# Swapping residues on a minibinder for a bacterial response regulator

The target, a bacterial response regulator: MIKRILVIDDDEAIRKVFLLALEGTSFQVDTVSSGEKGIEMVQEQSYDLIYIDLKMPGMNGVDTLKKIRKINPDIPVYIITAYYGEFADQLTKAQADGLNFELMMKPLTMDQIVCLTRGILEGSTLY

The starting minibinder: MIKKLKKKLKKKAKNHKKAKKFVKKNLKLVKKAIKEIKEGKEPIIIVLPDPNQDPDDPEKSGTILIPPIKGNPKEGVIRALKQIAILVSGILKQ

Predicted starting complex, target first:
Amino acid sequence: MIKRILVIDDDEAIRKVFLLALEGTSFQVDTVSSGEKGIEMVQEQSYDLIYIDLKMPGMNGVDTLKKIRKINPDIPVYIITAYYGEFADQLTKAQADGLNFELMMKPLTMDQIVCLTRGILEGSTLY
Amino acid sequence: MIKKLKKKLKKKAKNHKKAKKFVKKNLKLVKKAIKEIKEGKEPIIIVLPDPNQDPDDPEKSGTILIPPIKGNPKEGVIRALKQIAILVSGILKQ
């Protein structure tokens, strides 16, 4: 069974890092440059893991996730950010309102991307 | 065949050593958070995906941040342990 990953980030360099990090895996990786395009992808296909950049032009990562959760409430989501302090109140309010996501600070190394992704998609509880 | 098996065993041993170091460091952070919770605090709990990362500089490299949720800091501990388990599994599958 092929696991599918969606990466939503307006920064082309970040999208390329995810593609390169996961190239040697069996995972299928789709990348999009905006929240709006990410929502379209979730409407058209099933994903097993989503990475969402927080600060994007237009629709930010929290607003993107809110719309994605209307389509699929259960997909594991990691919001990735260099801007925790700027968004701390919005993130706190979203989690208090029941929006389910994990939060990860940029930058990410290729090794971190692979370990996290394999842990989520191929892992279970501790051996 | 023996050469391939030896390579696999060496890689497993390296991954296991990496996972041990990762668990040791991150359980220290969880224990610190538990102590703060017992003191009545609501700490942000940190998981460091890189075991060599300095906990005093957690924002340099891929840190998972778990802010307290709804005044329920014990739930943050559970979430931290789940992230540790996920990352251990990922390290062991490298």
């Amino acid at each position: 069974m092929i696991k599918r990953i969606l990466v939503i980030d307006d920064d082309e360099a970040i999208r390329k890092v995810f593609l390169l990090a996961l190239e040697g895996t069996s995972f299928q990786v789709d990348t999009v440059s905006s929240g709006e395009k990410g929502i379209e992808m979730v409407q058209e296909q099933s994903y097993d893991l989503i990475y969402i950049d927080l600060k994007m032009p237009g629709m930010n990562g929290v607003d993107t996730l809110k719309k994605i959760r209307k389509i699929n409430p259960d997909i594991p989501v990691y919001i990735i950010t260099a801007y925790y302090g700027e968004f701390a109140d919005q993130l706190t309010k979203a989690q208090a309102d029941g929006l389910n996501f994990e939060l990860m600070m940029k930058p990410l190394t290729m090794d971190q991307i692979v370990c996290l992704t394999r842990g989520i998609l191929e892992g279970s509880t501790l051996y | 065949m023996i050469k391939k098996l030896k390579k696999k065993l060496k890689k497993k041993a390296k991954n296991h050593k990496k996972a041990k170091k990762f668990v040791k460091k991150n359980l220290k952070l969880v224990k610190k958070a538990i102590k703060e919770i017992k003191e009545g605090k609501e700490p942000i709990i940190i998981v460091l995906p890189d075991p060599n990362q300095d906990p005093d500089d957690p924002e340099k490299s891929g840190t998972i941040l778990i802010p307290p949720i709804k005044g329920n800091p014990k739930e943050g501990v559970i979430r931290a342990l789940k992230q540790i388990a996920i990352l251990v599994s990922g390290i062991l599958k490298q």

At the site, the binder's second strand pairs with the target's backbone from L103 to P107, near target Y84. The binder's third helix lies against target Y78, E102 and the helix carrying C115 to I120. All effects on binding are inferred from computed models of the complex and their scoring, with nothing measured.

## 1. I86P, G90T, Q94L

What happens when the starting design takes I86P, G90T and Q94L? In the third helix, I86 rests on target G119 and I120, and G90 grazes C115, R118 and G119. The binder's last residue, Q94, hydrogen-bonds to target D111 and leans on C115.

The variant comes out far behind in the prediction, with no reliable placement on the target. Proline may disrupt the helix and threonine may crowd it, but their effects cannot be separated. The start remains the working design.

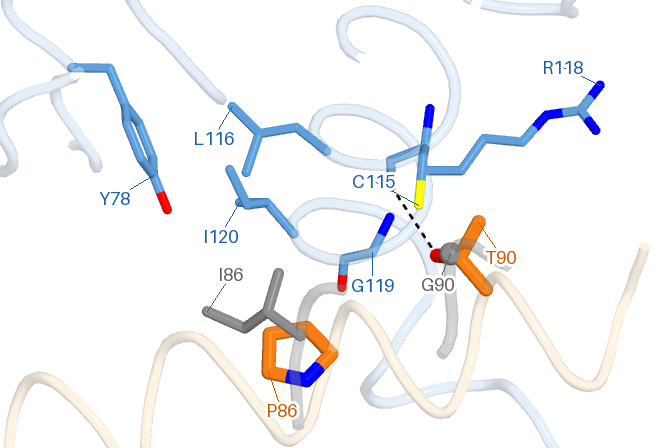
I86P and G90T near target C115, G119 and I120, with old side chains gray, new ones orange and target residues blue. Here and below, any dashes link polar atoms that lie close in one sampled model; the discussion ignores those that don't recur across predictions.

## 2. I69P, I86A

How does I86A fare alongside I69P? Binder I86 covers target G119 and I120, while loop residue I69 only brushes target Q95.

This pair comes out behind in the prediction. A86 reaches target G119 but not I120, P69 has no lasting contact, and binder G62 loses its backbone bond to target M105. Alanine may be too small here, though the proline could also contribute.

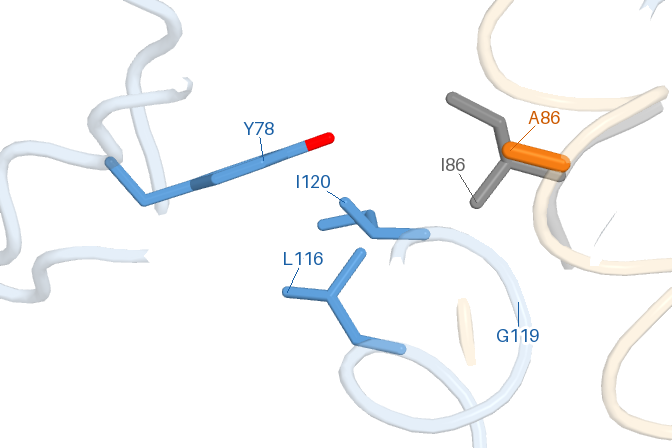
I86A beside target G119 and I120.

## 3. G62A, I69P

What if I69P, at the light contact with target Q95, comes with G62A? In the second strand, G62 makes backbone hydrogen bonds to target M105 and P107.

In the prediction, the variant comes out behind. A62 touches target M104 and keeps the P107 bond but loses the one to M105, and P69 again lacks a steady partner. Glycine may suit this strand pairing better, although neither swap is tested alone.

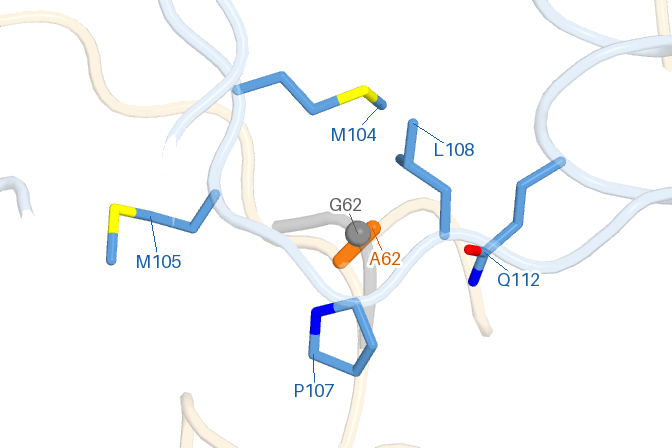
G62A beside target M104, M105 and P107.

## 4. K93L

What does K93L do at the end of the third helix? K93 lies against target E122 and hydrogen-bonds to its backbone, while its own backbone bonds to target R118.

Leucine comes out ahead in the prediction and joins the working design. It gives up the E122 bond, keeps the R118 bond and nestles against both residues. An uncharged side chain probably suits their hydrocarbon stems while sparing R118 a positive neighbor.

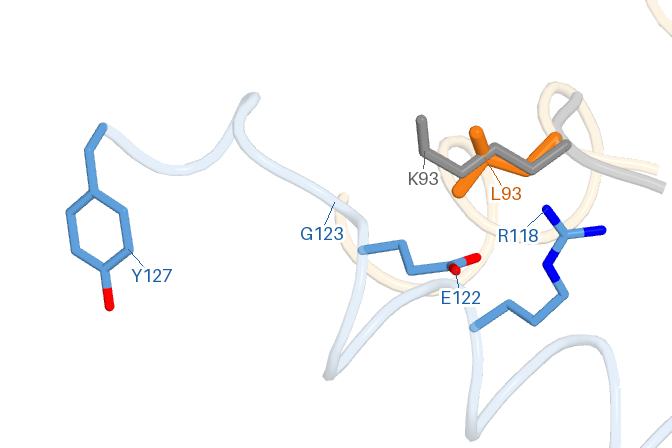
K93L beside target R118 and E122.

## 5. E59F

Does E59F make a difference? This binder loop glutamate sits against target M105.

The variant comes out about level in the prediction, so E59 stays. F59 touches target Y84 as well as M105, and the contacts do not explain why this brings no gain.

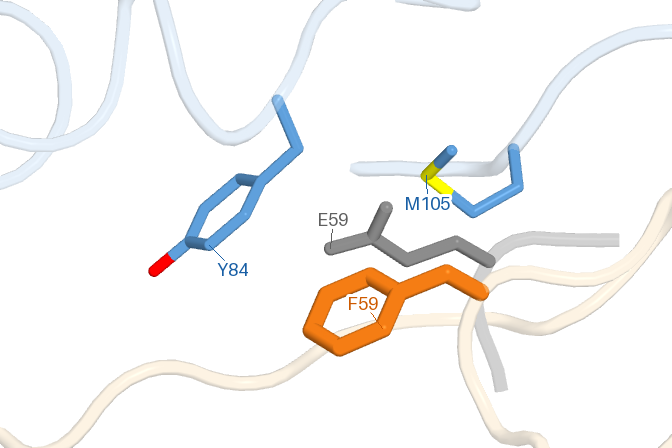
E59F beside target Y84 and M105.

## 6. D50R, I64V, Q94N

How do D50R, I64V and Q94N fare together? Loop residue D50 skims target Q112, strand residue I64 rests on target M104, and Q94 now only grazes target D111, C115 and R118.

They come out behind in the prediction. V64 still meets M104, while R50 brushes target T109 and Q112, and N94 brushes V114 and R118. Valine may cover the methionine less fully, but the contacts point to no clear cause.

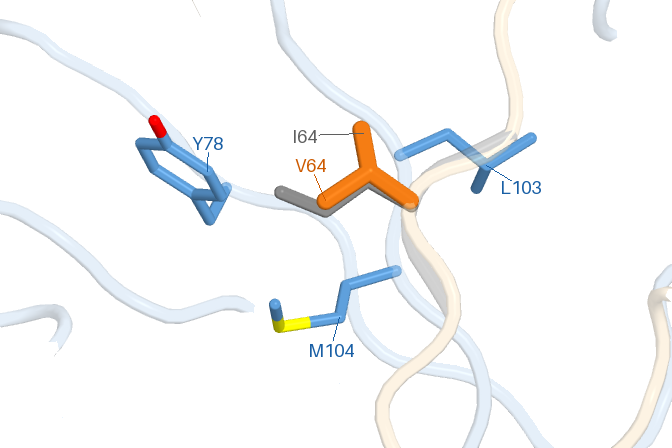
I64V beside target L103 and M104.

## 7. P49K, L65F, I91F

What follows from the larger side chains of P49K, L65F and I91F? Strand residue L65 sits among target Y84, L103 and M105, pairing with the L103 backbone. Loop residue P49 lightly meets target M104 and Q112, as helix residue I91 does C115.

The prediction has this variant coming out far behind. K49 and F91 press closer to those partners, F65 keeps leucine's contacts, and new ones appear at target L126 and Y127. However, binder G62 loses its backbone bond to target P107, so the added bulk may strain the strand pairing.

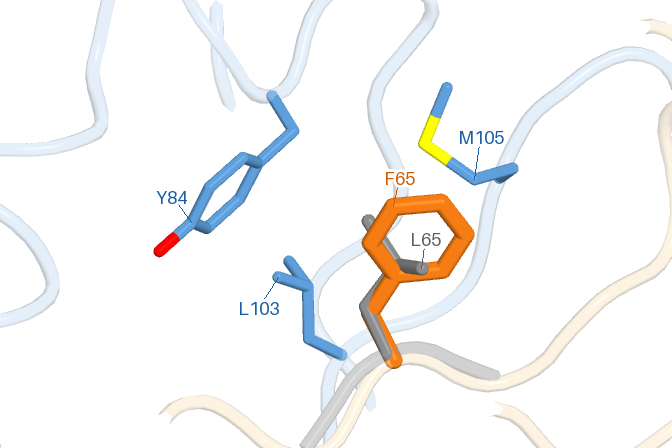
L65F among target Y84, L103 and M105.

## 8. P58E, Q83N, L87N

Where do P58E, Q83N and L87N leave the design? Loop residue P58 grazes target M105. In the third helix, Q83 lies against target Y78 and E102, hydrogen-bonding to the tyrosine, and L87 rests on target L116.

It comes out behind in the prediction. N83 hydrogen-bonds to Y78 and E102 but loses the packing, N87 only skims C115 and L116, and E58 has no stable contact. Short polar side chains probably cover this largely nonpolar patch poorly.

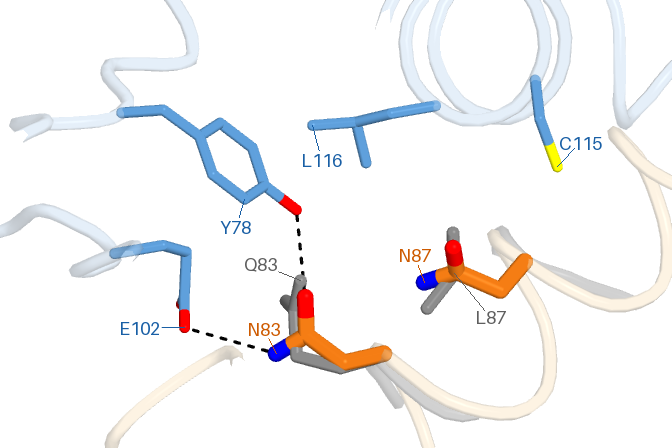
Q83N and L87N beside target Y78, E102 and L116.

## 9. I64G, K82F, L93I

What about I64G, K82F and L93I? Strand residue I64 covers target M104. In the third helix, K82 has no regular partner and L93 lies against target R118 and E122.

This combination comes out far behind in the prediction and finds no dependable binding position. Glycine removes the side chain facing M104 and may loosen the strand, though the other swaps could share the blame.

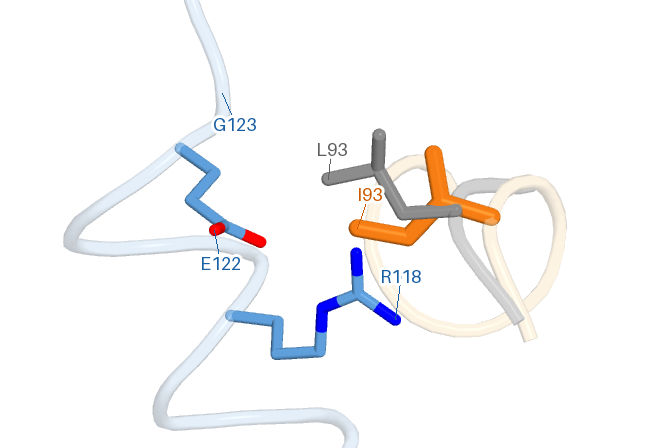
L93I near target R118 and E122, with the variant laid onto the earlier design's pose.

## 10. I44A, G90L

How does the design respond to I44A and G90L? Loop residue I44 leans on target Y84, and helix residue G90 passes close to target C115 and G119.

It comes out far behind in the prediction, its placement uncertain. Leucine may not fit where the helices approach, which would agree with the earlier variant carrying G90T. Reduced cover on Y84 may also matter.

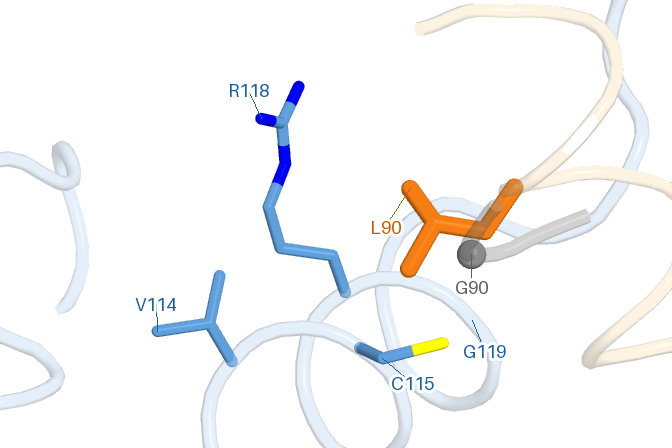
G90L beside target C115 and G119.

## 11. L65K, R79L

What comes of L65K with R79L? Strand residue L65 contacts target Y84, L103 and M105, and helix residue R79 forms a salt bridge with target E102.

The pair comes out behind in the prediction, and the binder shifts position. K65 merely brushes L103, and L79 holds no contact. Putting a charge into a nonpolar patch and removing the salt bridge are both plausible costs.

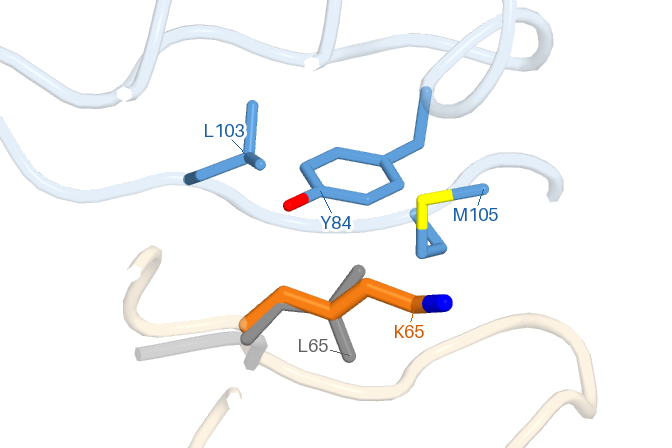
L65K beside target Y84, L103 and M105.

## 12. Q53E, I91P

Do Q53E and I91P matter? Loop residue Q53 has only slight contact with target Q112, as helix residue I91 has with target C115.

In the prediction they come out far behind, with no trustworthy arrangement of the complex. Proline cannot donate a backbone hydrogen bond, so it may distort the third helix even from a position with little target contact.

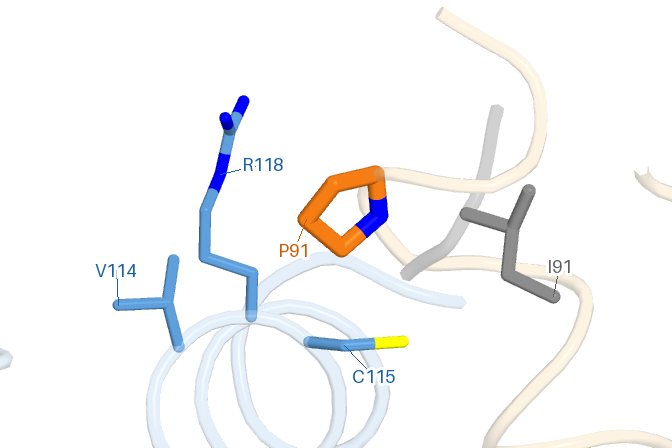
I91P near target V114, C115 and R118.

## 13. N15K, T63V, L93K

What if N15K and T63V accompany L93K, a return to lysine? Loop residue N15 has no steady partner, strand residue T63 pairs with and rests against target M105, and L93 meets target R118 and E122.

The variant comes out behind in the prediction, despite new contacts with target L126. V63 preserves threonine's contacts and K15 gains none. K93 touches R118 and E122 and bonds to the E122 backbone, but the bond to R118 is gone. This fits the preference for leucine seen when that swap stands alone.

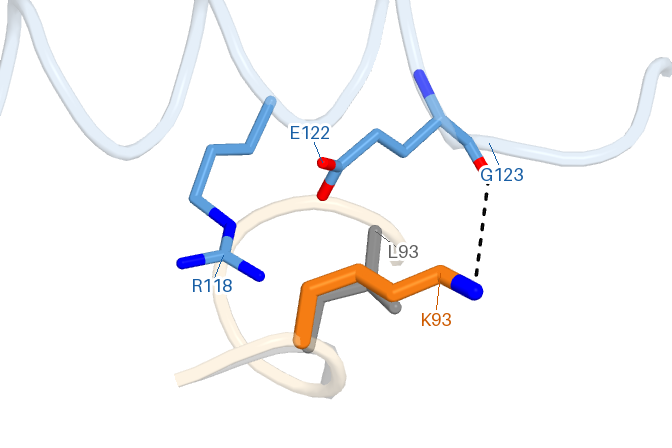
L93K beside target R118 and E122.

## 14. P49L, E59D, R79K

How do P49L, E59D and R79K play out? In the binder's loop, P49 grazes target M104 and Q112, and E59 rests on target M105. Helix residue R79 pairs its charge with target E102.

Together they come out ahead in the prediction, and all three enter the working design. L49 settles against M104 and Q112, D59 just reaches target P107, and K79 keeps the salt bridge. Closer packing by leucine may help, but no swap can be credited alone.

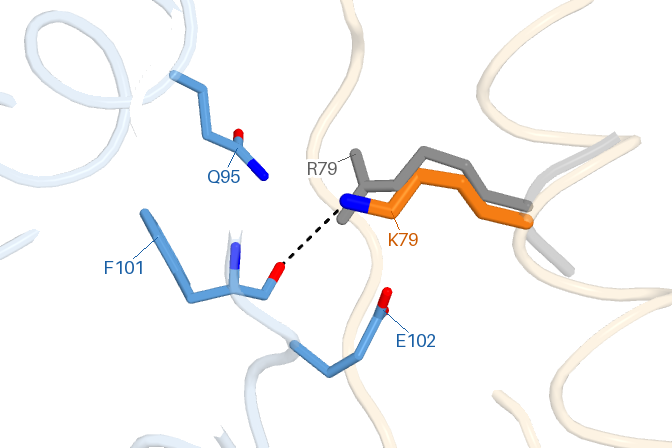
R79K near target Q95, F101 and E102.

## 15. T63I, P67A, L87A

What is the effect of T63I, P67A and L87A? Strand residue T63 pairs with the backbone of target M105, loop residue P67 sits on target Y84, and helix residue L87 meets target L116.

These swaps come out far behind in the prediction, leaving the binder without a credible position. The alanines trim nonpolar side chains in separate parts of the interface, a likely cost, while the role of I63 is unclear.

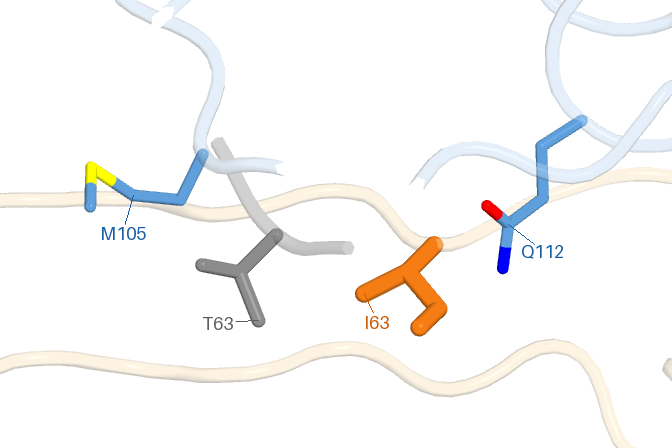
T63I near target M105 and Q112, with the variant laid onto the earlier design's pose.

## 16. I46T, A85D

What do I46T, in the first strand, and A85D, in the third helix, change? Neither old residue touches the target consistently.

The variant comes out ahead in the prediction, and both swaps are kept. D85 lies against target T125 and L126 and hydrogen-bonds to the L126 backbone, while T46 has no steady contact. Binder D50 now bonds to target Q112, and binder S61 switches from Q112 to the target's K106 backbone. Binder L49 and L65 lose their packing against target M104 and L103, respectively. Aspartate plausibly anchors the target's tail, though T46 may act indirectly.

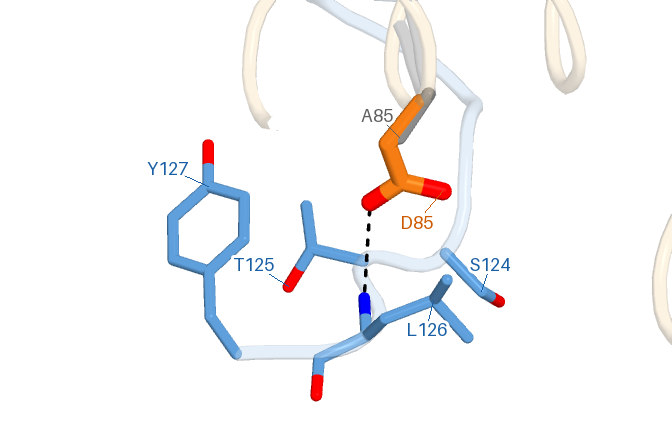
A85D beside target T125 and L126.

## What does this target want from a binder?

The best design carries I46T, P49L, E59D, R79K, A85D and K93L: MIKKLKKKLKKKAKNHKKAKKFVKKNLKLVKKAIKEIKEGKEPIITVLLDPNQDPDDPDKSGTILIPPIKGNPKEGVIKALKQIDILVSGILLQ

It comes out far ahead of the start in the prediction, with a confidently modelled interface.

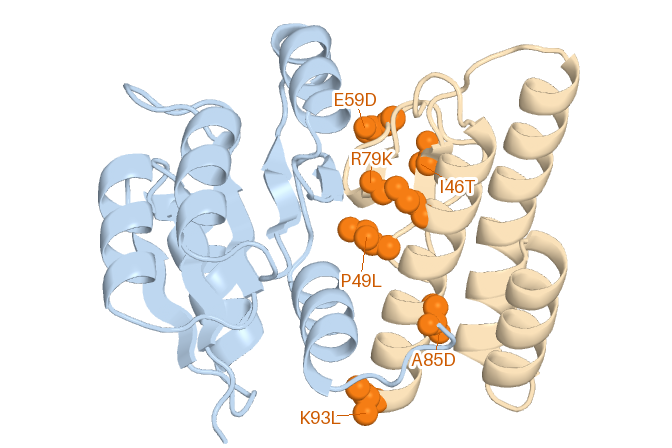
The final complex, with the target pale blue, the binder pale orange and side chains that differ from the start as orange spheres.

The predictions favor a binder strand, G62 to L65, paired with the backbone of target L103, M105 and P107. Around it they favor nonpolar side chains, with I64 on target M104 and I44, L65 and P67 on target Y84. In the nearby loop, L49 and D50 meet target Q112.

Along the third helix, they favor a positive charge at 79 for target E102, glutamine at 83 for Y78, and sizeable nonpolar residues at 86 and 87 for G119, I120 and L116. Leucine at 93, against target R118 and E122, is the only gain traced to a single swap. Aspartate at 85 engages the target's tail, where binder K8, L9 and K12 also gather around L126.

Variants with proline in the third helix, a larger residue at 62 or 90, lysine or phenylalanine at 65, or trimmed nonpolar contacts all have poorer predicted binding. Because those swaps come in combinations, each remains a caution rather than an established cause.